Target, a response regulator transcription factor from Actinomycetes: MYGDQGDRNQAIHRLKEALAGYRQAGADRDQARVRRRLRRLGIRDRHWTAVPGKPVSGWNSLTHTEQAIAELVAQGLNNKQVAGRMYLSPHTVAHHLRQAFRKLSIASRVELTRIVIERT

Starting nanobody (VHH): QVQLQESGGGSVQAGGSLTLSCAASGYTIENANNGWFRQAPGKENEGVAAIYVGDGTTTYADSVKGRFTISRDNAKDTVYLRMNSLKPEDTAIYYCASWYYVPGRGRLIYYWGQGTQVTVSS

Structure prediction before any mutation:
């Protein structure tokens, strides 16, 4: 049980997801309503401009394995830990990360982490 | 309620240094990943530095490696970004973030700060 903090976080997450969907559909009134609720939770428009207002470029071009590795990297796991979790060698993990970096046009793990956070 | 508040921004000449602070309230940063992100005018948000839960592994964007250092003080629930050898291209609004994985929910939970301006003049 996350208590009040966990419940508030989930509400914020769901509202951010709803906002992204309404933006894609062009539903201006629904966007305004969701933004109002986010402001009441202490989330300002600036936070929304720093979180996805654009399609995630290249994420769907990643294989299932590349996506799984990216999510573990965002959690803070190094290549050996990822390899252990996925029953791969660390060399194979490094290969998949290089492919993910190329497909996403990024060069670092913090850049990969941003993309994973943006998706959620 | 969880809040992240950045401070330490300002104007500095190229070659100068600044240290940004991110004070967390409403939760404990010890069990979260922490990072700094920035957005320059007309550009997308980009990752700058992160320090991960567990072994405290750090990672940096190539553009700041060797110049910036991320750290945290768990007793103060504060994350820092020491920025040395600043360049005009480092001009941006800097945001701190905290995030963690919740196994029972199968997803990341994340918080963003409100941002602090860093301006580097040539």
């Amino acid at each position: 049980m996350y208590g009040d903090q966990g419940d508030r976080n989930q509400a914020i997450h769901r509202l951010k997801e709803a906002l992204a969907g309404y933006r894609q559909a062009g539903a201006d009134r629904d966007q305004a309503r969701v933004r109002r609720r986010l402001r009441r939770l202490g989330i300002r428009d600036r936070h929304w401009t720093a979180v996805p207002g654009k399609p995630v470029s290249g994420w769907n071009s990643l294989t299932h394995t590349e996506q799984a590795i990216a999510e573990l990297v965002a959690q803070g796991l190094n290549n050996k830990q990822v390899a252990g979790r996925m029953y791969l060698s660390p060399h194979t993990v490094a290969h998949h990360l290089r492919q993910a970096f190329r497909k996403l046009s990024i060069a670092s793990r913090v850049e990969l982490t941003r993309i994973v956070i943006e998706r959620t | 309620q969880v809040q992240l508040q950045e401070s330490g921004g300002g104007s500095v000449q190229a070659g100068g240094s600044l240290t940004l602070s991110c004070a967390a309230s409403g939760y404990t940063i010890e069990n979260a990943n922490n990072g700094w992100f920035r957005q320059a005018p007309g550009k997308e948000n980009e990752g700058v530095a992160a320090i991960y839960v567990g072994d405290g592994t750090t990672t940096y964007a190539d553009s700041v490696k060797g110049r910036f250092t991320i750290s945290r003080d768990n007793a103060k629930d504060t994350v820092y970004l020491r920025m040395n050898s600043l360049k005009p291209e480092d001009t941006a609004i800097y945001y701190c973030a905290s995030w963690y994985y919740v196994p029972g929910r199968g997803r990341l939970i994340y918080y963003w700060g409100q941002g602090t301006q860093v301006t580097v003049s040539s």

The site joins two helical stretches of the target, V73 to Q75 and much of R109 to E118, with loop residues P52, G76 and T120. Target V110 and I117 offer nonpolar surface among polar neighbours. Numbering is sequential along each chain, with no antibody scheme, and residues belong to the binder unless marked as the target's. All structures and outcomes here are computed, and none is confirmed by experiment.

## Step 1

The edits are N to H at position 33, T to S at 57 and Y to V at 110. Predicted binding strength grows greatly over the start. In a shifted pose, H33 of CDR1 settles against target Q75, which N33 only grazed, and S57 brushes target G76. The smaller V110 in CDR3 keeps target I117 but gives up target T120. Framework F37 also reaches target I117, though some CDR2 packing is lost. No single edit can take the credit, and all three enter the reference, the best design so far.

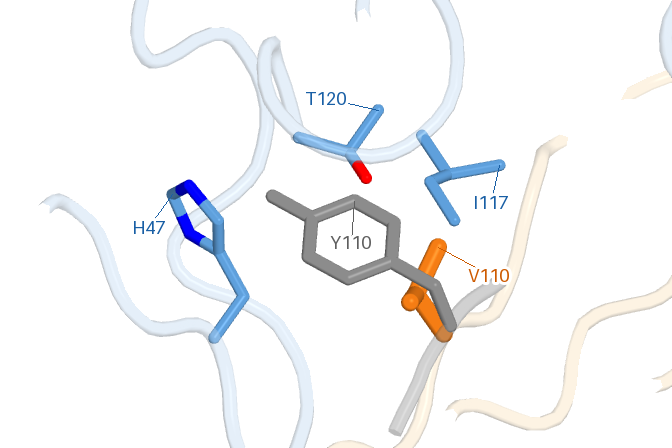
Y to V at position 110 near target H47, I117 and T120, with the old side chain gray, the new one orange and the target's residues blue. Each close-up shows one of several predicted models, with close polar atoms joined by dashes; the description keeps to bonds found in a majority of the models.

## Step 2

With A to D at position 50, S to R at 57 and Y to N at 101, the variant is predicted to perform far worse than the reference and is dropped. No reliable pose emerges. A50 lies beside target V110, where a carboxylate may be costly to bury, and Y101 rests on target Q75, so either change could contribute.

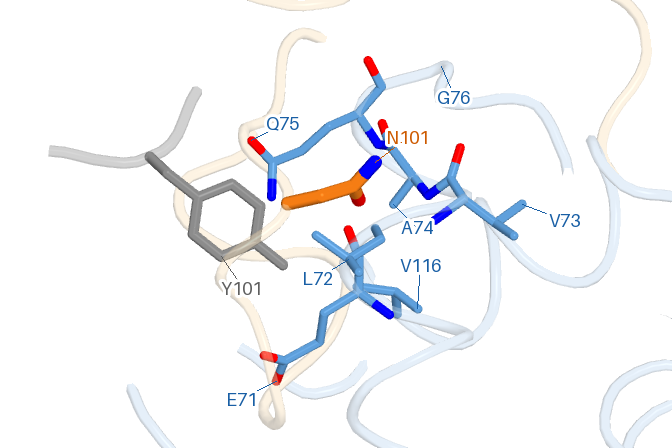
Y to N at position 101 on the earlier pose, near target E71 to G76.

## Step 3

The binder carrying W to R at position 99, R to V at 107 and Y to L at 111 shows a large loss of predicted affinity and cannot be placed with confidence. In the reference, W99 hydrogen-bonds to the backbone of target A74 and lies against target T113 and I117. The other two positions make no lasting contact, so losing the indole is the likeliest cause.

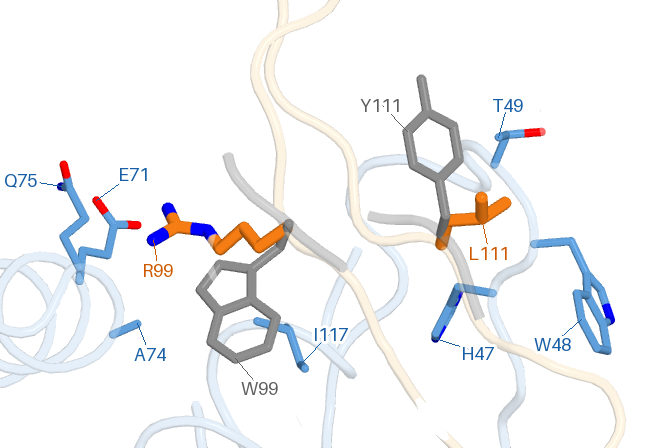
W to R at position 99 and Y to L at 111 on the earlier pose, with target W48, A74 and I117.

## Step 4

On its own, L to V at position 108 is a large loss for modelled binding. L108 spans target V116, I117 and T120, whereas valine keeps only target I117 and the pose moves. Both are hydrophobic, so the shorter reach is probably at fault. The reference keeps leucine.

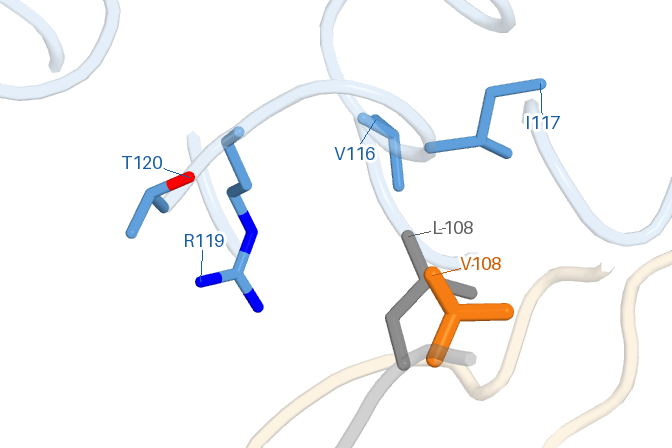
L to V at position 108 beside target V116, I117 and T120.

## Step 5

The variant with Y to N at position 27 and Y to F at 52 shows improved predicted binding and becomes the reference. Position 27 stays off the interface. F52 gives up the tyrosine's hydrogen bond to target T113 but, in a shifted pose, still covers target A74, Q75 and G76. The ring seems to matter more than the hydroxyl, though the two edits are not tested apart.

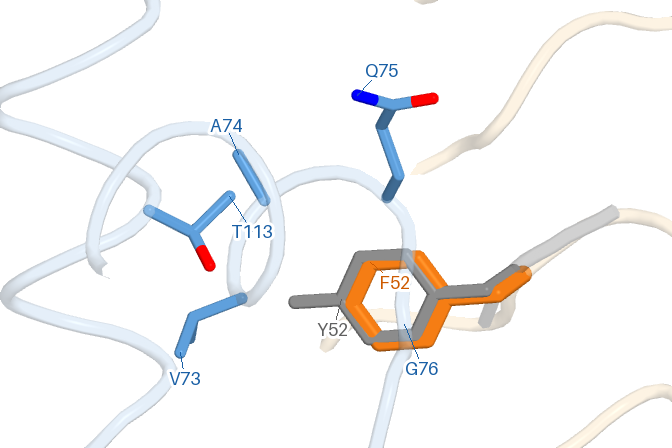
Y to F at position 52 with target A74 to G76 and T113.

## Step 6

For F to W at position 52, computed binding strength shrinks, and F52 stays. The larger ring meets target G76 and T113 but leaves target A74 and Q75. The binder moves, gaining contacts through H33 and Q39 while breaking framework hydrogen bonds to target E111 and E118. The extra bulk may push the framework out of place.

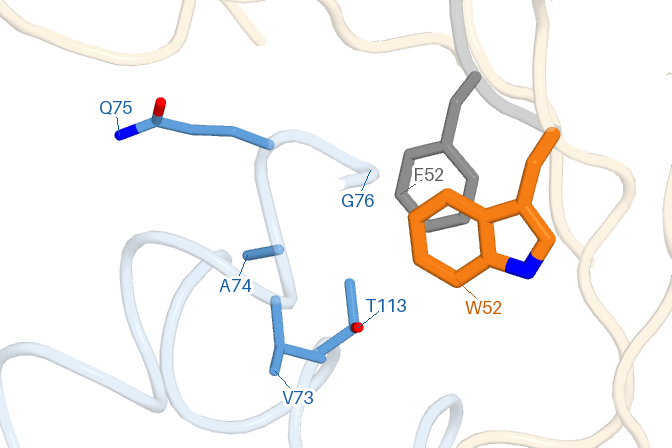
F to W at position 52 near target Q75, G76 and T113.

## Step 7

With A to L at position 50, the variant is predicted to perform better than the reference and replaces it. Alanine hardly reaches target V110, while leucine sits against both target V110 and T113 as the pose adjusts. A longer nonpolar side chain plausibly fills spare room beside their methyl groups.

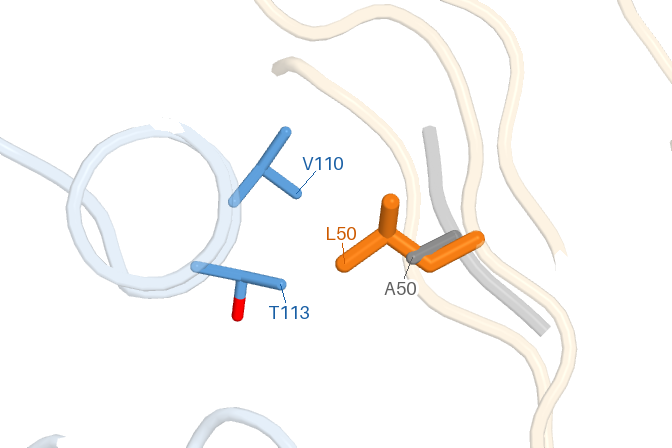
A to L at position 50 beside target V110 and T113.

## Step 8

Compared with the reference, the binder carrying F to L at position 52, T to M at 59 and Y to N at 101 shows a steep fall in predicted affinity. L52 loses target Q75, N101 loses target E71, and M59 contacts target V110 as threonine did. L108 also comes away from target V116 and I117. Thinner packing in several places may explain the fall.

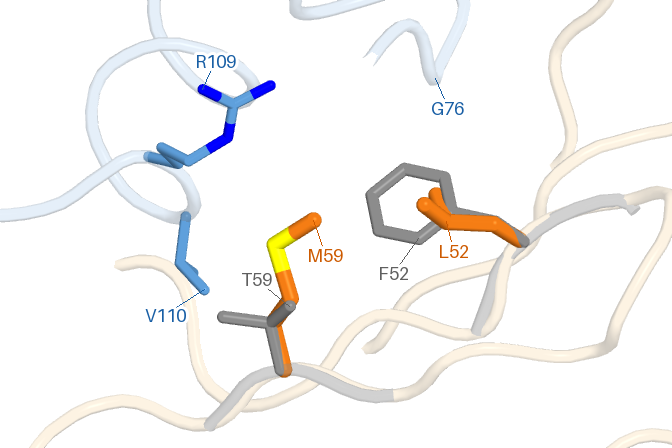
F to L at position 52 and T to M at 59, with target G76, R109 and V110.

## Step 9

Together, S to N at position 57, W to V at 99 and Y to N at 101 are a heavy loss for modelled binding. There is no trustworthy pose to inspect. Valine cannot supply the broad surface or the hydrogen-bond donor of W99, which makes it a suspect, but the other edits may share the blame.

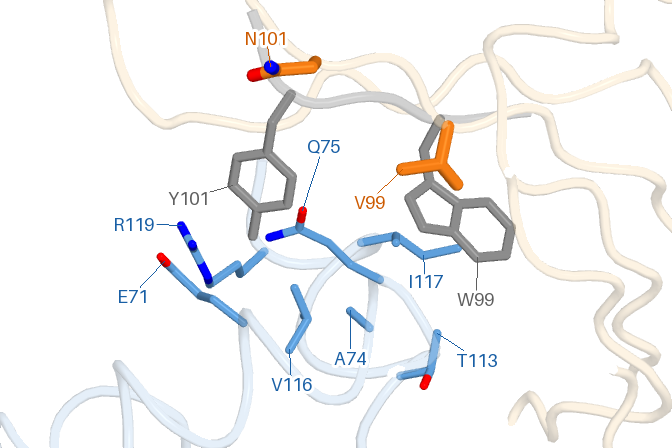
W to V at position 99 and Y to N at 101 on the earlier pose, near target A74, Q75 and I117.

## Step 10

The variant with T to Q at position 59, Y to L at 101 and L to I at 108 shows improved computed binding, and all three edits are carried forward. Each trades firm packing for a light touch: Q59 by target R109 and V110, L101 by target Q75, and I108 by target Q75, V116 and T120. These contacts do not explain the gain, although a new hydrogen bond from H33 to target Q75 may help.

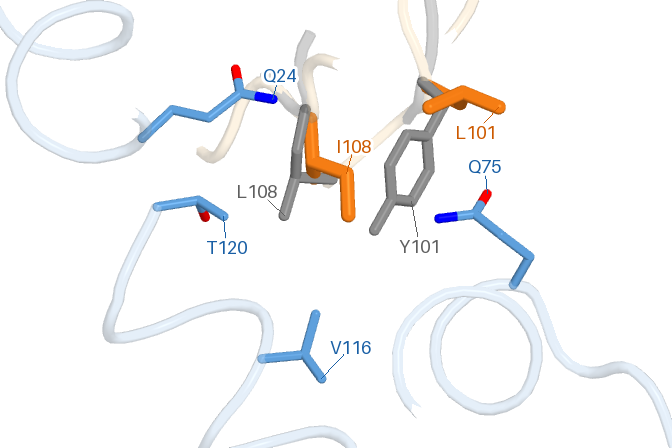
L to I at position 108 and Y to L at 101, with target Q75, V116 and T120.

## Step 11

For L to K at position 50, R to Q at 105 and R to N at 107, predicted binding strength shrinks sharply, leaving the pose uncertain. Neither arginine steadily contacts the target in the reference. The likelier problem is a charge where L50 meets target V110 and T113, echoing the aspartate of step 2.

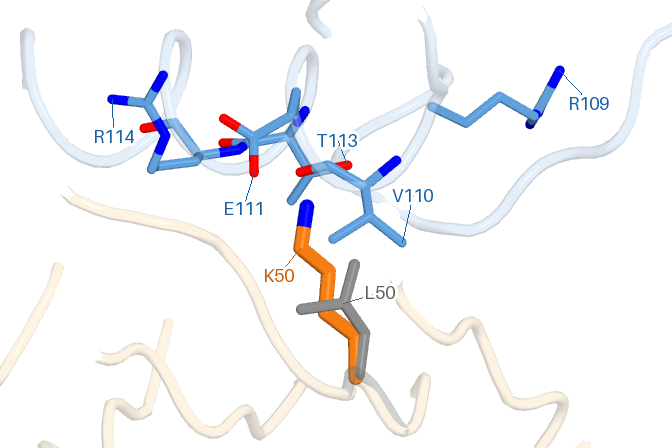
L to K at position 50 on the earlier pose, near target V110, T113 and R114.

## Step 12

With I to V at position 109, the variant performs about on par with the reference in the prediction. Neither side chain holds a contact with the target, so removing a methyl group probably matters little. I109 is retained.

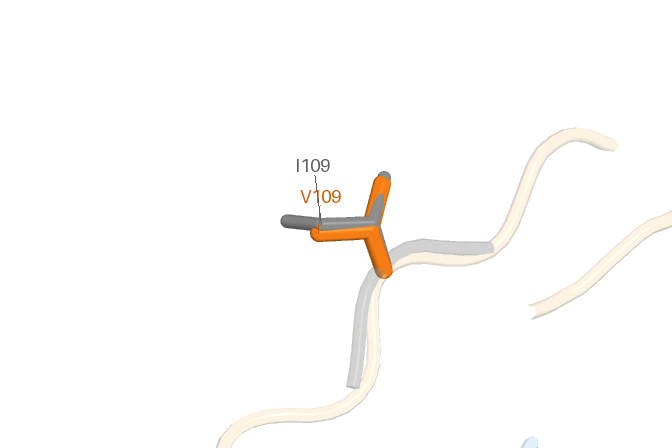
I to V at position 109, with no target residue near enough to draw.

## Step 13

The binder carrying F to L at position 52, S to N at 57 and G to R at 106 shows much lower predicted affinity than the reference. L52 again keeps target G76 but loses target Q75, N57 drifts off the target, and R106 only skims target Q24. The shifted pose brings Q39 onto target W48 and T49, apparently without making up the difference.

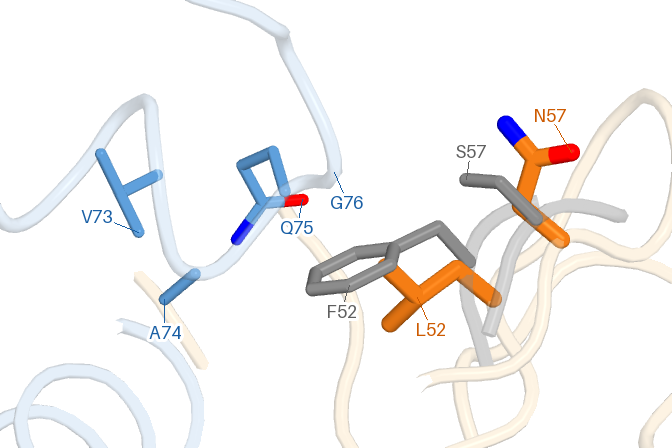
F to L at position 52 and S to N at 57, beside target V73 to G76.

## Step 14

Combining F to N at position 52, I to Y at 108 and V to Y at 110 is a major loss for computed binding, with no dependable pose. Asparagine removes the ring covering target Q75 and G76, and two tyrosines might crowd the surface around target I117. These effects cannot be separated.

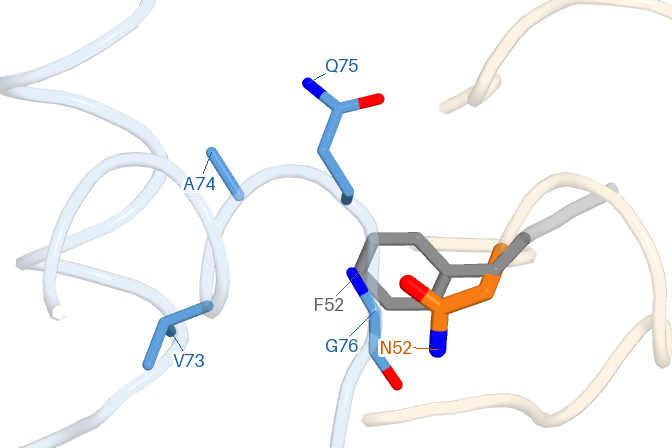
F to N at position 52 on the earlier pose, beside target V73 to G76.

## Step 15

The variant with L to Q at position 50, F to H at 52 and S to P at 57 shows greatly reduced predicted binding. All three keep their partners, and Q50 even adds a hydrogen bond to target T113. However, the pose moves and G47 loses its backbone hydrogen bond to target E111. Burying more polar groups at 50 and 52 may cost more than the new bond repays.

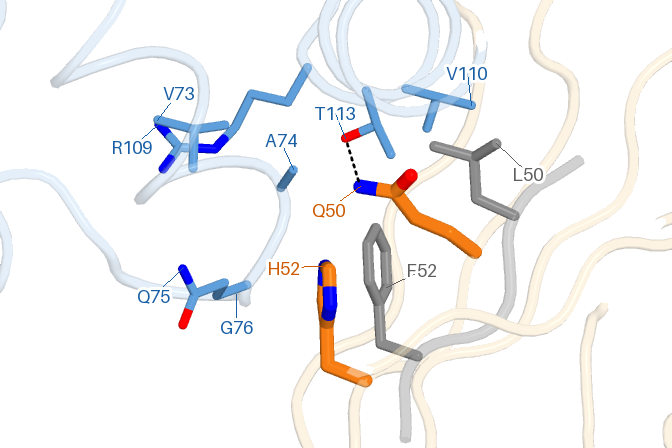
F to H at position 52 and L to Q at 50, with target Q75, G76, V110 and T113.

## Step 16

For W to S at position 99 alone, modelled binding strength shrinks drastically, and the binder finds no convincing placement. Serine is presumably too small to bridge target A74, T113 and I117. This single edit supports the suspicion from steps 3 and 9 that W99 is an anchor.

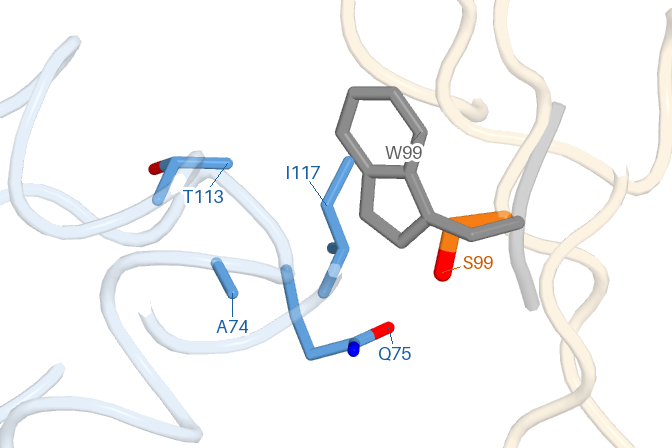
W to S at position 99 on the earlier pose, with target A74, T113 and I117.

## Step 17

With F to V at position 52, S to H at 57 and I to A at 109, the variant is expected to perform far worse than the reference. V52 reaches only target G76, H57 grazes it as serine did, and position 109 remains free. The framework picks up target H47 and T49 in an altered pose. Losing the ring's contact with target Q75 is again a plausible cause.

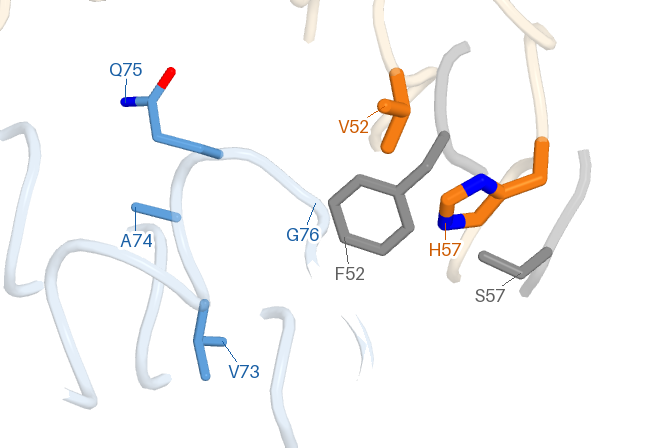
F to V at position 52 and S to H at 57, near target V73 to G76.

## Step 18

The binder carrying G to P at position 106 shows essentially no change in predicted affinity, so the reference stands. The pose shifts, but neither residue engages the target steadily, which may be why the stiffer proline is tolerated.

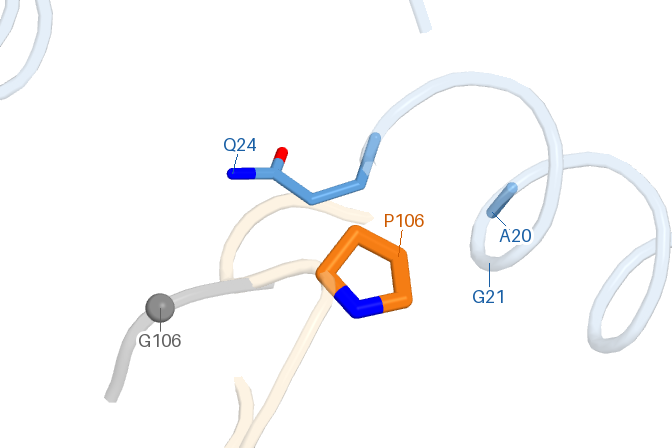
G to P at position 106 with target A20, G21 and Q24.

## The resulting design

The best design is the reference from step 10, which combines the edits of steps 1, 5, 7 and 10. It has a confidently modelled interface and is predicted to bind far better than the start.

Its sequence: QVQLQESGGGSVQAGGSLTLSCAASGNTIENAHNGWFRQAPGKENEGVALIFVGDGSTQYADSVKGRFTISRDNAKDTVYLRMNSLKPEDTAIYYCASWYLVPGRGRIIVYWGQGTQVTVSS

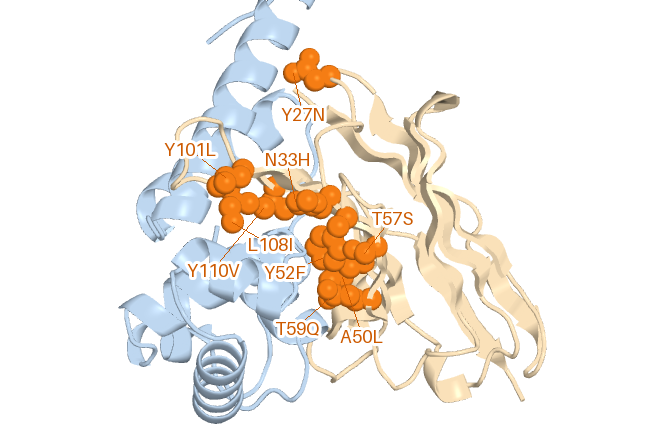
The final complex, with the target pale blue, the binder pale orange and side chains that differ from the start as orange spheres.

The predictions favor tryptophan at 99, bonded to the backbone of target A74 and lying across target T113 and I117. They favor leucine at 50 against target V110 and T113, and phenylalanine at 52 over target Q75 and G76. Around this core, H33 hydrogen-bonds to target Q75, while the binder's F37, V110 and W112 give target I117 nonpolar cover. The backbones of N45 and G47 bond to target R114 and E111, respectively.

Single edits argue against serine at 99, tryptophan at 52 and valine at 108. Combined edits suggest, less firmly, avoiding charged or polar residues at 50 and smaller or more polar ones at 52. Overall, the predictions favor nonpolar side chains of well-matched size at the centre of this site, even at the price of a hydrogen bond.